The site on this Treponema protein, the ATP-binding component of an iron complex transport system, posed a mixed chemical problem. Exposed aromatic and aliphatic side chains lay among basic residues and polar loops, so a binder had to cover greasy surface without stranding the polar groups beside it. All structures and binding effects described here were computed, not measured.

The target sequence: METICSIKNLSFSYNSSKKVLDNISFDIHKNEIVGILGKNGSGKTTLLNLITGFLNNYSGEITLYRQNIKDFSLTSRAKTIAYIQQSKLTIPDYYNVEDFILDGRRPFRKFGFYNKKDYDILDKIINQCSLDSFRKRQVSSLSGGELQRCIFAKALMKQCELLIFDEPTSAMDIKYQKDFFELTSIAKQNLEAGILLSIHDINFAVKYCDRLIVLDSGSIIYDNYSKWITIDILKKAFDTDFSETCSEEKYFYY

The starting design, a 63-residue minibinder: GEADIIEKLGYKYEGELEDLANNPFDEKALKKLTKKAKKLSKSAAKTDFKTPEDLLKFVFQYV

Each round was compared with the parent sequence, the best design up to that point. Substitutions always refer to the binder.

## Round 1

E2Y+E18Q+K57E+F58W altered two peripheral residues along with E18, which met target S73 and L74, and K57, which hydrogen-bonded to target N49 and Y83. The target was predicted to be engaged far worse than by the parent sequence. No reliable pose emerged; reversing the charge of the well-connected K57 was one plausible cause.

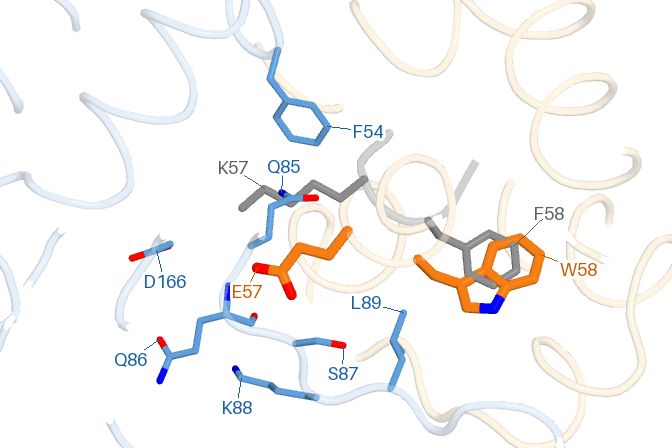
K57E and F58W near target F54, Q85 and L89, with old side chains gray, new ones orange and target residues blue. These views use one predicted model apiece and draw its polar contacts as dashes; a bond that most other predictions lack is treated as absent in the text.

## Round 2

E14G+L56N+F60W replaced a glutamate hydrogen-bonded to target S73, L74 and T75, and two residues packed against target F54. This produced much weaker predicted binding, with no dependable placement. Glycine cannot make side-chain hydrogen bonds, and asparagine is a poor cover for an aromatic ring, so either could have contributed.

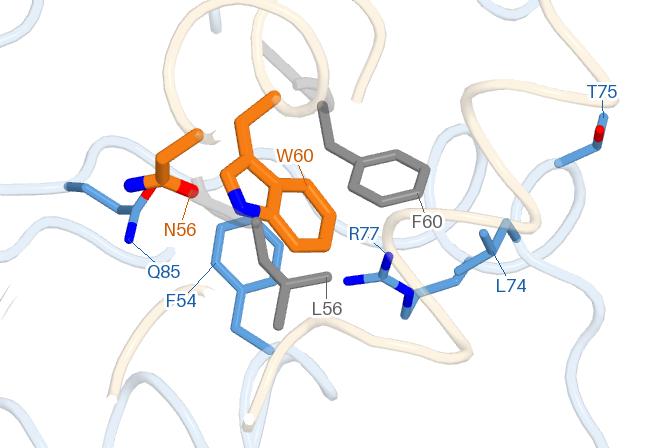
F60W and L56N beside target F54, L74 and R77.

## Round 3

Next came N22R+F58L+V63T. N22 had hydrogen-bonded to target N56, F58 had grazed target T90, and V63 had rested on target T75. The computed outcome was a steep decline, and the binder's position became uncertain. Arginine may have been too long to replace the asparagine, or threonine too polar for the terminal contact.

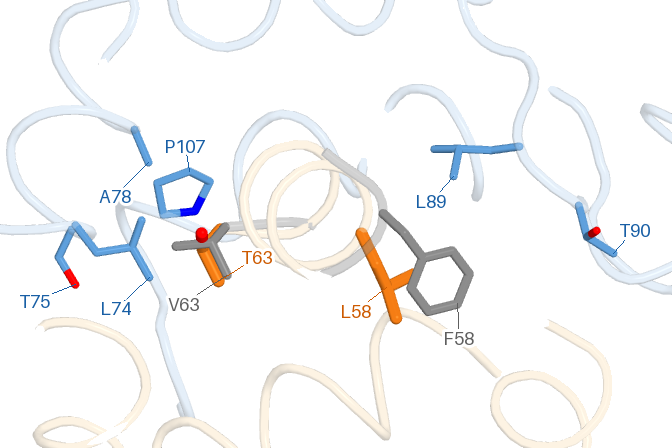
V63T and F58L with target T75, A78, L89 and T90.

## Round 4

In A3Y+E7A+E53K+L56Y, A3 had only brushed the target, whereas E7 had paired with target R106 and R109, E53 had hydrogen-bonded to target Y14, and L56 had lain on target F54. The predicted effect was strongly unfavorable. Without a credible pose, I could only suspect the removal of the acid facing the arginines, or crowding by the tyrosines.

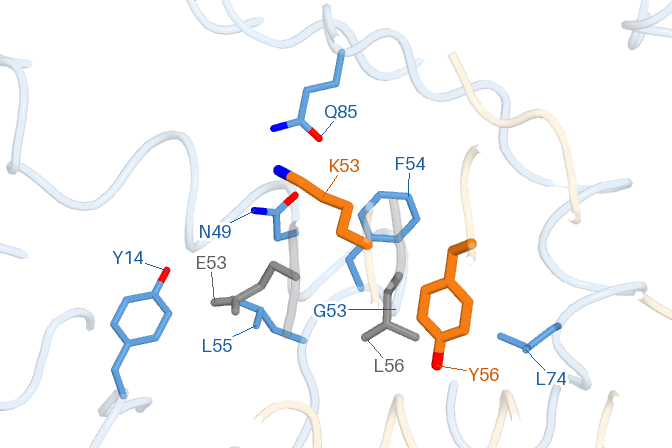
E53K and L56Y near target Y14, N49, F54 and L55.

## Round 5

E14R+N22F+L56N+F60V changed the hydrogen-bonding partners of target S73, T75 and N56, plus two residues covering target F54. This variant was expected to bind far worse, and it found no convincing pose. Polar contacts and nonpolar cover had probably suffered together.

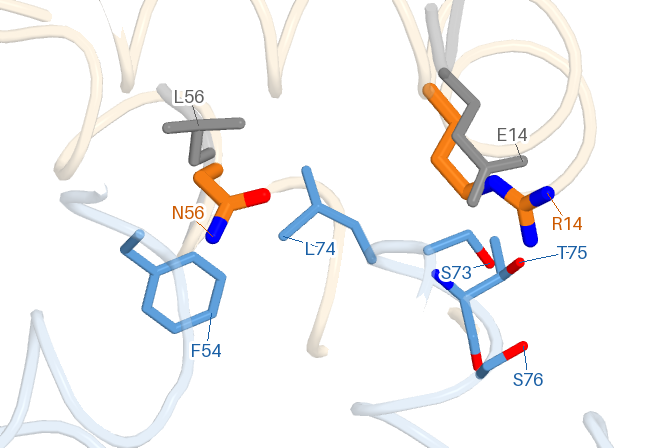
E14R and L56N, laid onto the earlier design's pose, by target F54, S73, L74 and T75.

## Round 6

A3E+E53W+V63S involved the lightly engaged A3, the E53 that lay against target N49 and L55, and the V63 on target T75. The consequence was greatly weakened binding in the model, with no settled orientation. Tryptophan may have overfilled its site, while serine offered little to pack with.

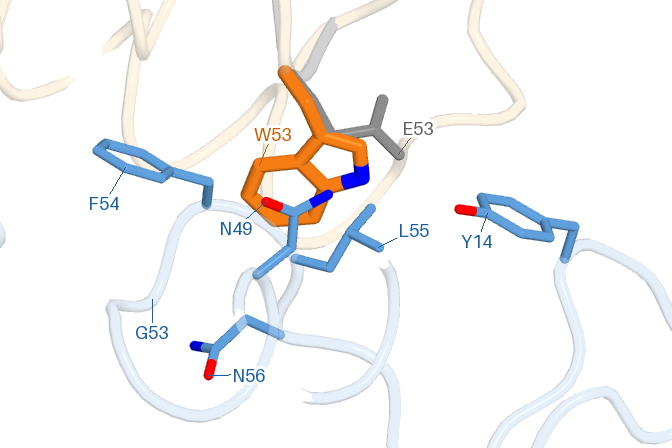
E53W, laid onto the earlier design's pose, among target Y14, N49, F54 and L55.

## Round 7

Y11M+F25D+L56E+Q61K replaced residues packed on target T75 (Y11), Y14 and N15 (F25), and F54 (L56), along with the marginal Q61. Predicted engagement fell far below that of the parent sequence. The pose was unresolved, but a carboxylate against the target's F54 ring seemed a likely liability.

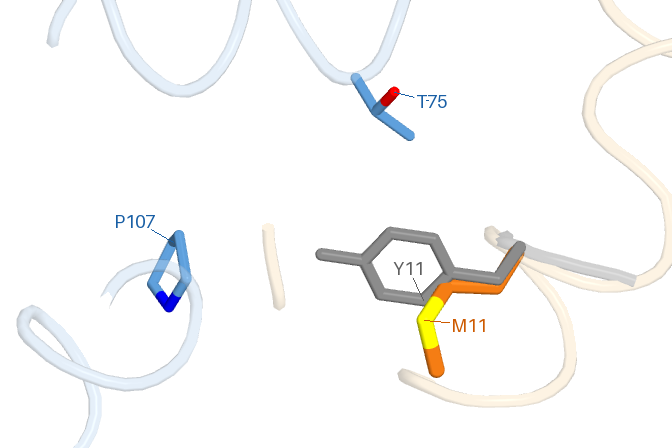
Y11M, laid onto the earlier design's pose, near target T75 and P107.

## Round 8

I6A+P24W+E53D+Y62F changed I6, which skimmed target T90, P24 and E53, both on target L55, and Y62, which lay against target D103 and R106. The result was much weaker computed binding, without a trustworthy pose. Aspartate may have lacked the reach needed at 53, though tryptophan could equally have disturbed the binder's loop.

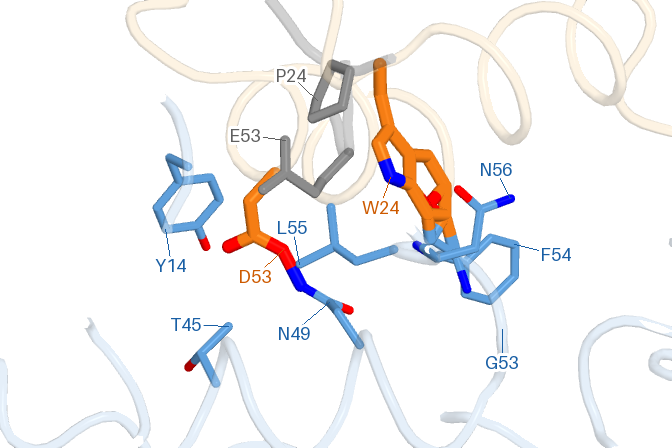
E53D and P24W near target Y14, N49 and L55.

## Round 9

A3P+L56I+V63L kept all three positions nonpolar. A3 had grazed target Y95, D103 and R106, L56 had packed on target F54, and V63 had touched target T75 while its backbone hydrogen-bonded to target K158. The predicted outcome was a clear improvement, and this became the parent sequence.

P3 now packed on target Y95, I56 stayed on F54, and L63 reached both L74 and T75, giving up the K158 bond. Elsewhere, binder L17 met target L74 and binder D4 gained a salt bridge to target R109, while binder E53 lost its bond to target Y14. Better nonpolar fit probably outweighed the losses, although no single substitution could take the credit.

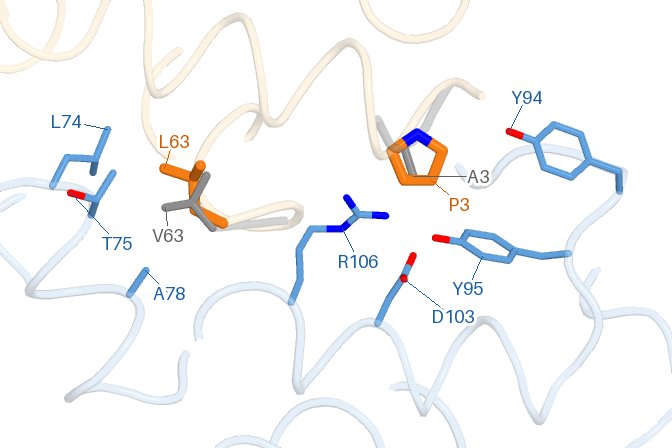
V63L and A3P with target L74, T75, A78 and Y95.

## Round 10

In S43I+E53D+Q61M, S43 had barely reached target T90, E53 had packed on target L55, and the backbone of Q61 had bonded to target K154. The modelled effect was severely unfavorable, leaving no reliable pose. The short aspartate at 53 was again a suspect, but again it had not been tested alone.

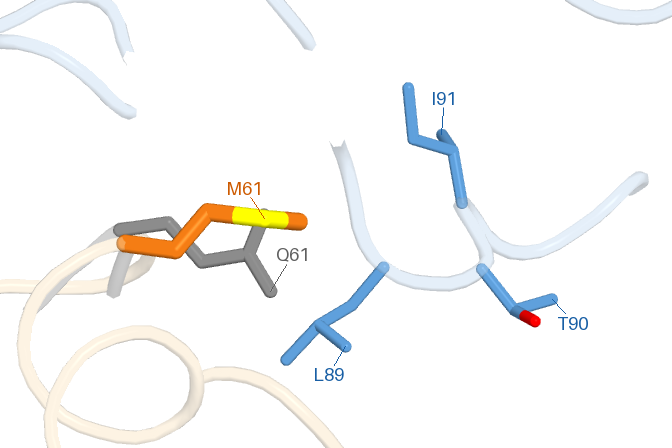
Q61M beside target L89, T90 and I91.

## Round 11

D4E+E7Y+N22Y+F60S changed both acids paired with target R106 and R109, the partner of target N56, and F60, which spanned target F54, L74, R77, A78 and Y83. The variant was predicted to bind much worse and could not be placed with confidence. Serine presumably left that broad patch uncovered, and tyrosine could not supply the salt bridges of E7.

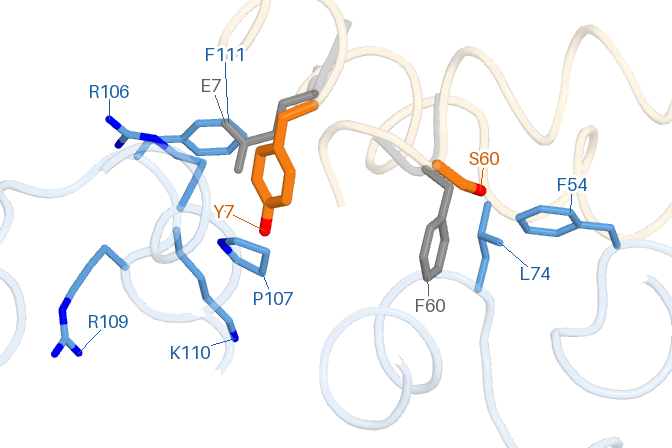
F60S and E7Y with target F54, L74, R106 and R109.

## Round 12

G1S+F25E+S43L+E53Q altered G1 and S43, which hardly touched target Y94 and T90 respectively, F25 on target Y14 and N15, and E53 on target L55. The consequence was plainly strengthened binding in the prediction, and the variant became the parent sequence.

E25 kept the packing and added hydrogen bonds to the backbone and side chain of target N15. L43 lay across target T90, I91 and P92, while Q53 packed on target F54 and bonded to its backbone, as an amide donor can and a carboxylate cannot. S1 remained marginal. The gain probably came from some combination of the new polar and nonpolar contacts.

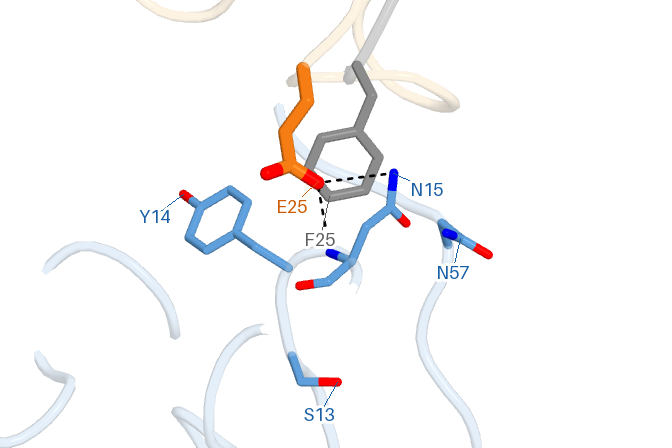
F25E beside target S13, Y14 and N15.

## Round 13

L43S+Q53E+L63V restored starting residues in place of L43 on target T90 to P92, Q53 on target F54, and L63 on target L74 and T75. The target was engaged less well than by the parent sequence, according to the model.

S43 touched only T90. E53 regained the bond to target Y14, and V63 the backbone bond to target K158, but binder L17 lost target L74 and binder F60 lost target F54. The recovered hydrogen bonds apparently did not repay the lost contacts, which supported L43, Q53 and L63 as a group.

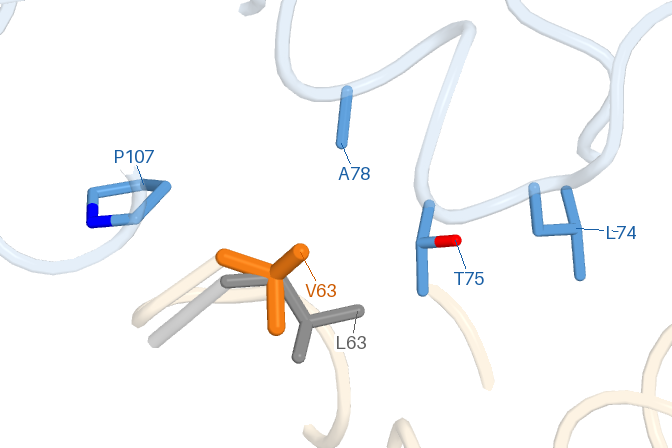
L63V near target L74, T75 and A78.

## Round 14

P3I+E14I+A21R changed the proline on target Y95, the glutamate bonded to target S73 through T75, and A21, whose backbone paired with that of target N56. Much weaker binding was predicted, with no secure pose. Isoleucine, like glycine and arginine before it, could not reproduce the hydrogen-bond acceptors of E14, which may have been decisive.

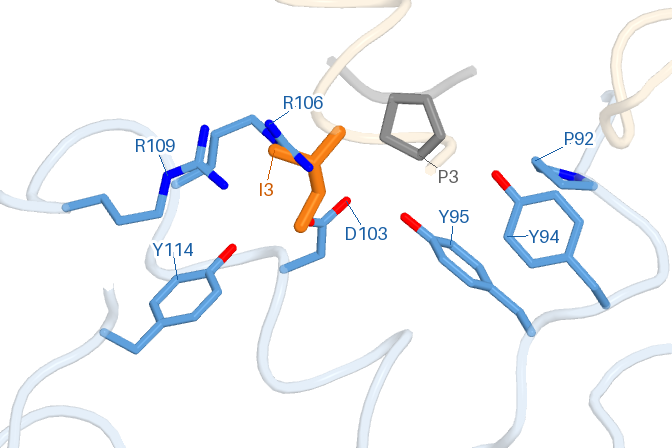
P3I, laid onto the earlier design's pose, near target P92, Y94 and Y95.

## Round 15

E18T+E25L+L63A replaced the glutamates bonded to the target's L74 backbone and to N15, and the leucine on target L74 and T75. The computed outcome was a large decline.

T18 scarcely reached L74, L25 made no steady contact, and A63 lay on target A155 instead. Binder E7 also stopped packing on target R106. Losing polar anchors while shrinking the terminal side chain probably let the binder shift.

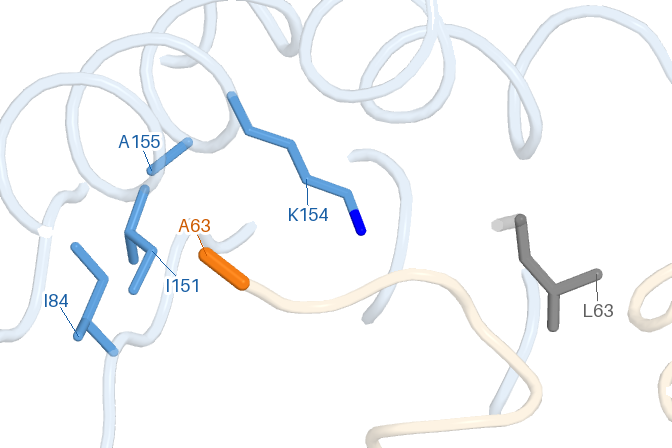
L63A, with the old binder laid onto the new pose, near target I151, K154 and A155.

## Round 16

E7R+Y11R+E18N+A21F ran along the first helix, whose original residues had contacted target R106 and R109, T75, L74 and N56, respectively. The predicted effect was highly unfavorable, and no pose was convincing. Arginine at 7 likely repelled the target's arginines, and phenylalanine may have obstructed the close backbone approach at 21.

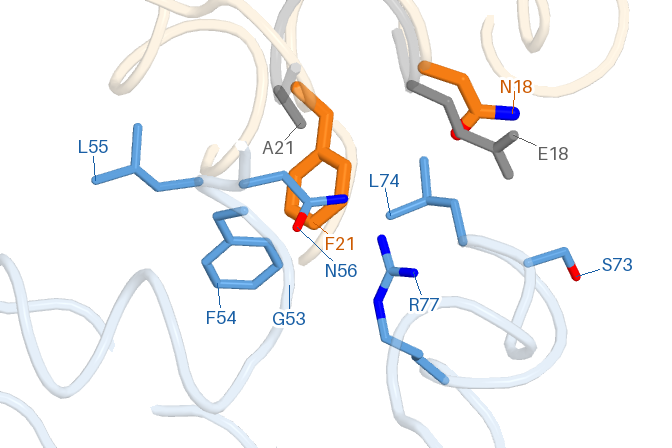
A21F and E18N, laid onto the earlier design's pose, near target N56, S73 and L74.

## Round 17

In E2Q+N22S+L63F, E2 had made a backbone hydrogen bond to target Y94, N22 had bonded to target N56, and L63 had packed on target L74 and T75. This variant was expected to bind far worse.

Q2 packed on target P92, S22 barely reached N56, and F63 lay on target T75, A78 and P107, away from L74. Binder D4 and E7 both lost their salt bridges to target R109. The larger ring may have displaced the binder, though the shortened side chain at 22 could also have mattered.

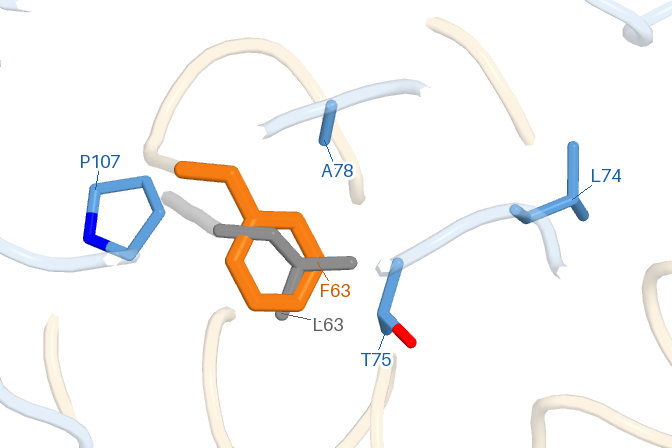
L63F among target L74, T75, A78 and P107.

## What the target wanted

The best design was that of round 12, carrying G1S+A3P+F25E+S43L+E53Q+L56I+V63L. Its modelled interface was confident, and it was predicted to bind far better than the starting design.

Its sequence: SEPDIIEKLGYKYEGELEDLANNPEDEKALKKLTKKAKKLSKLAAKTDFKTPQDLIKFVFQYL

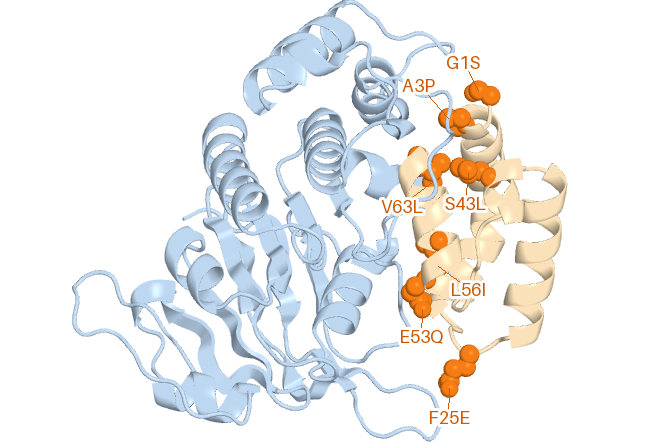
The final complex, with the target pale blue, the binder pale orange and side chains that differ from the start as orange spheres.

Because substitutions always came in groups, the preferences at individual positions remained inferences. The predictions favored fitted nonpolar cover for target F54, L74 and T75, supplied by binder I56, F60, L17 and L63, with L43 on target T90 to P92 and P3 on target Y95. Size seemed to matter: every variant with a smaller or larger residue than leucine at 63 fared worse than its parent, as did every one replacing F60.

Around that packing, the predictions favored acids at binder positions 4 and 7 for target R106 and R109, glutamates at 14 and 18 for target S73 to T75, and K57 for target N49 and Y83. The target's loops were best met by A21 and N22 at N56, E25 at N15, and Q53 at the F54 backbone. The computed results argued against reversing these charges, shortening the hydrogen-bonding side chains, putting polar residues at 56, or adding bulky aromatics at 21, 22 and 53.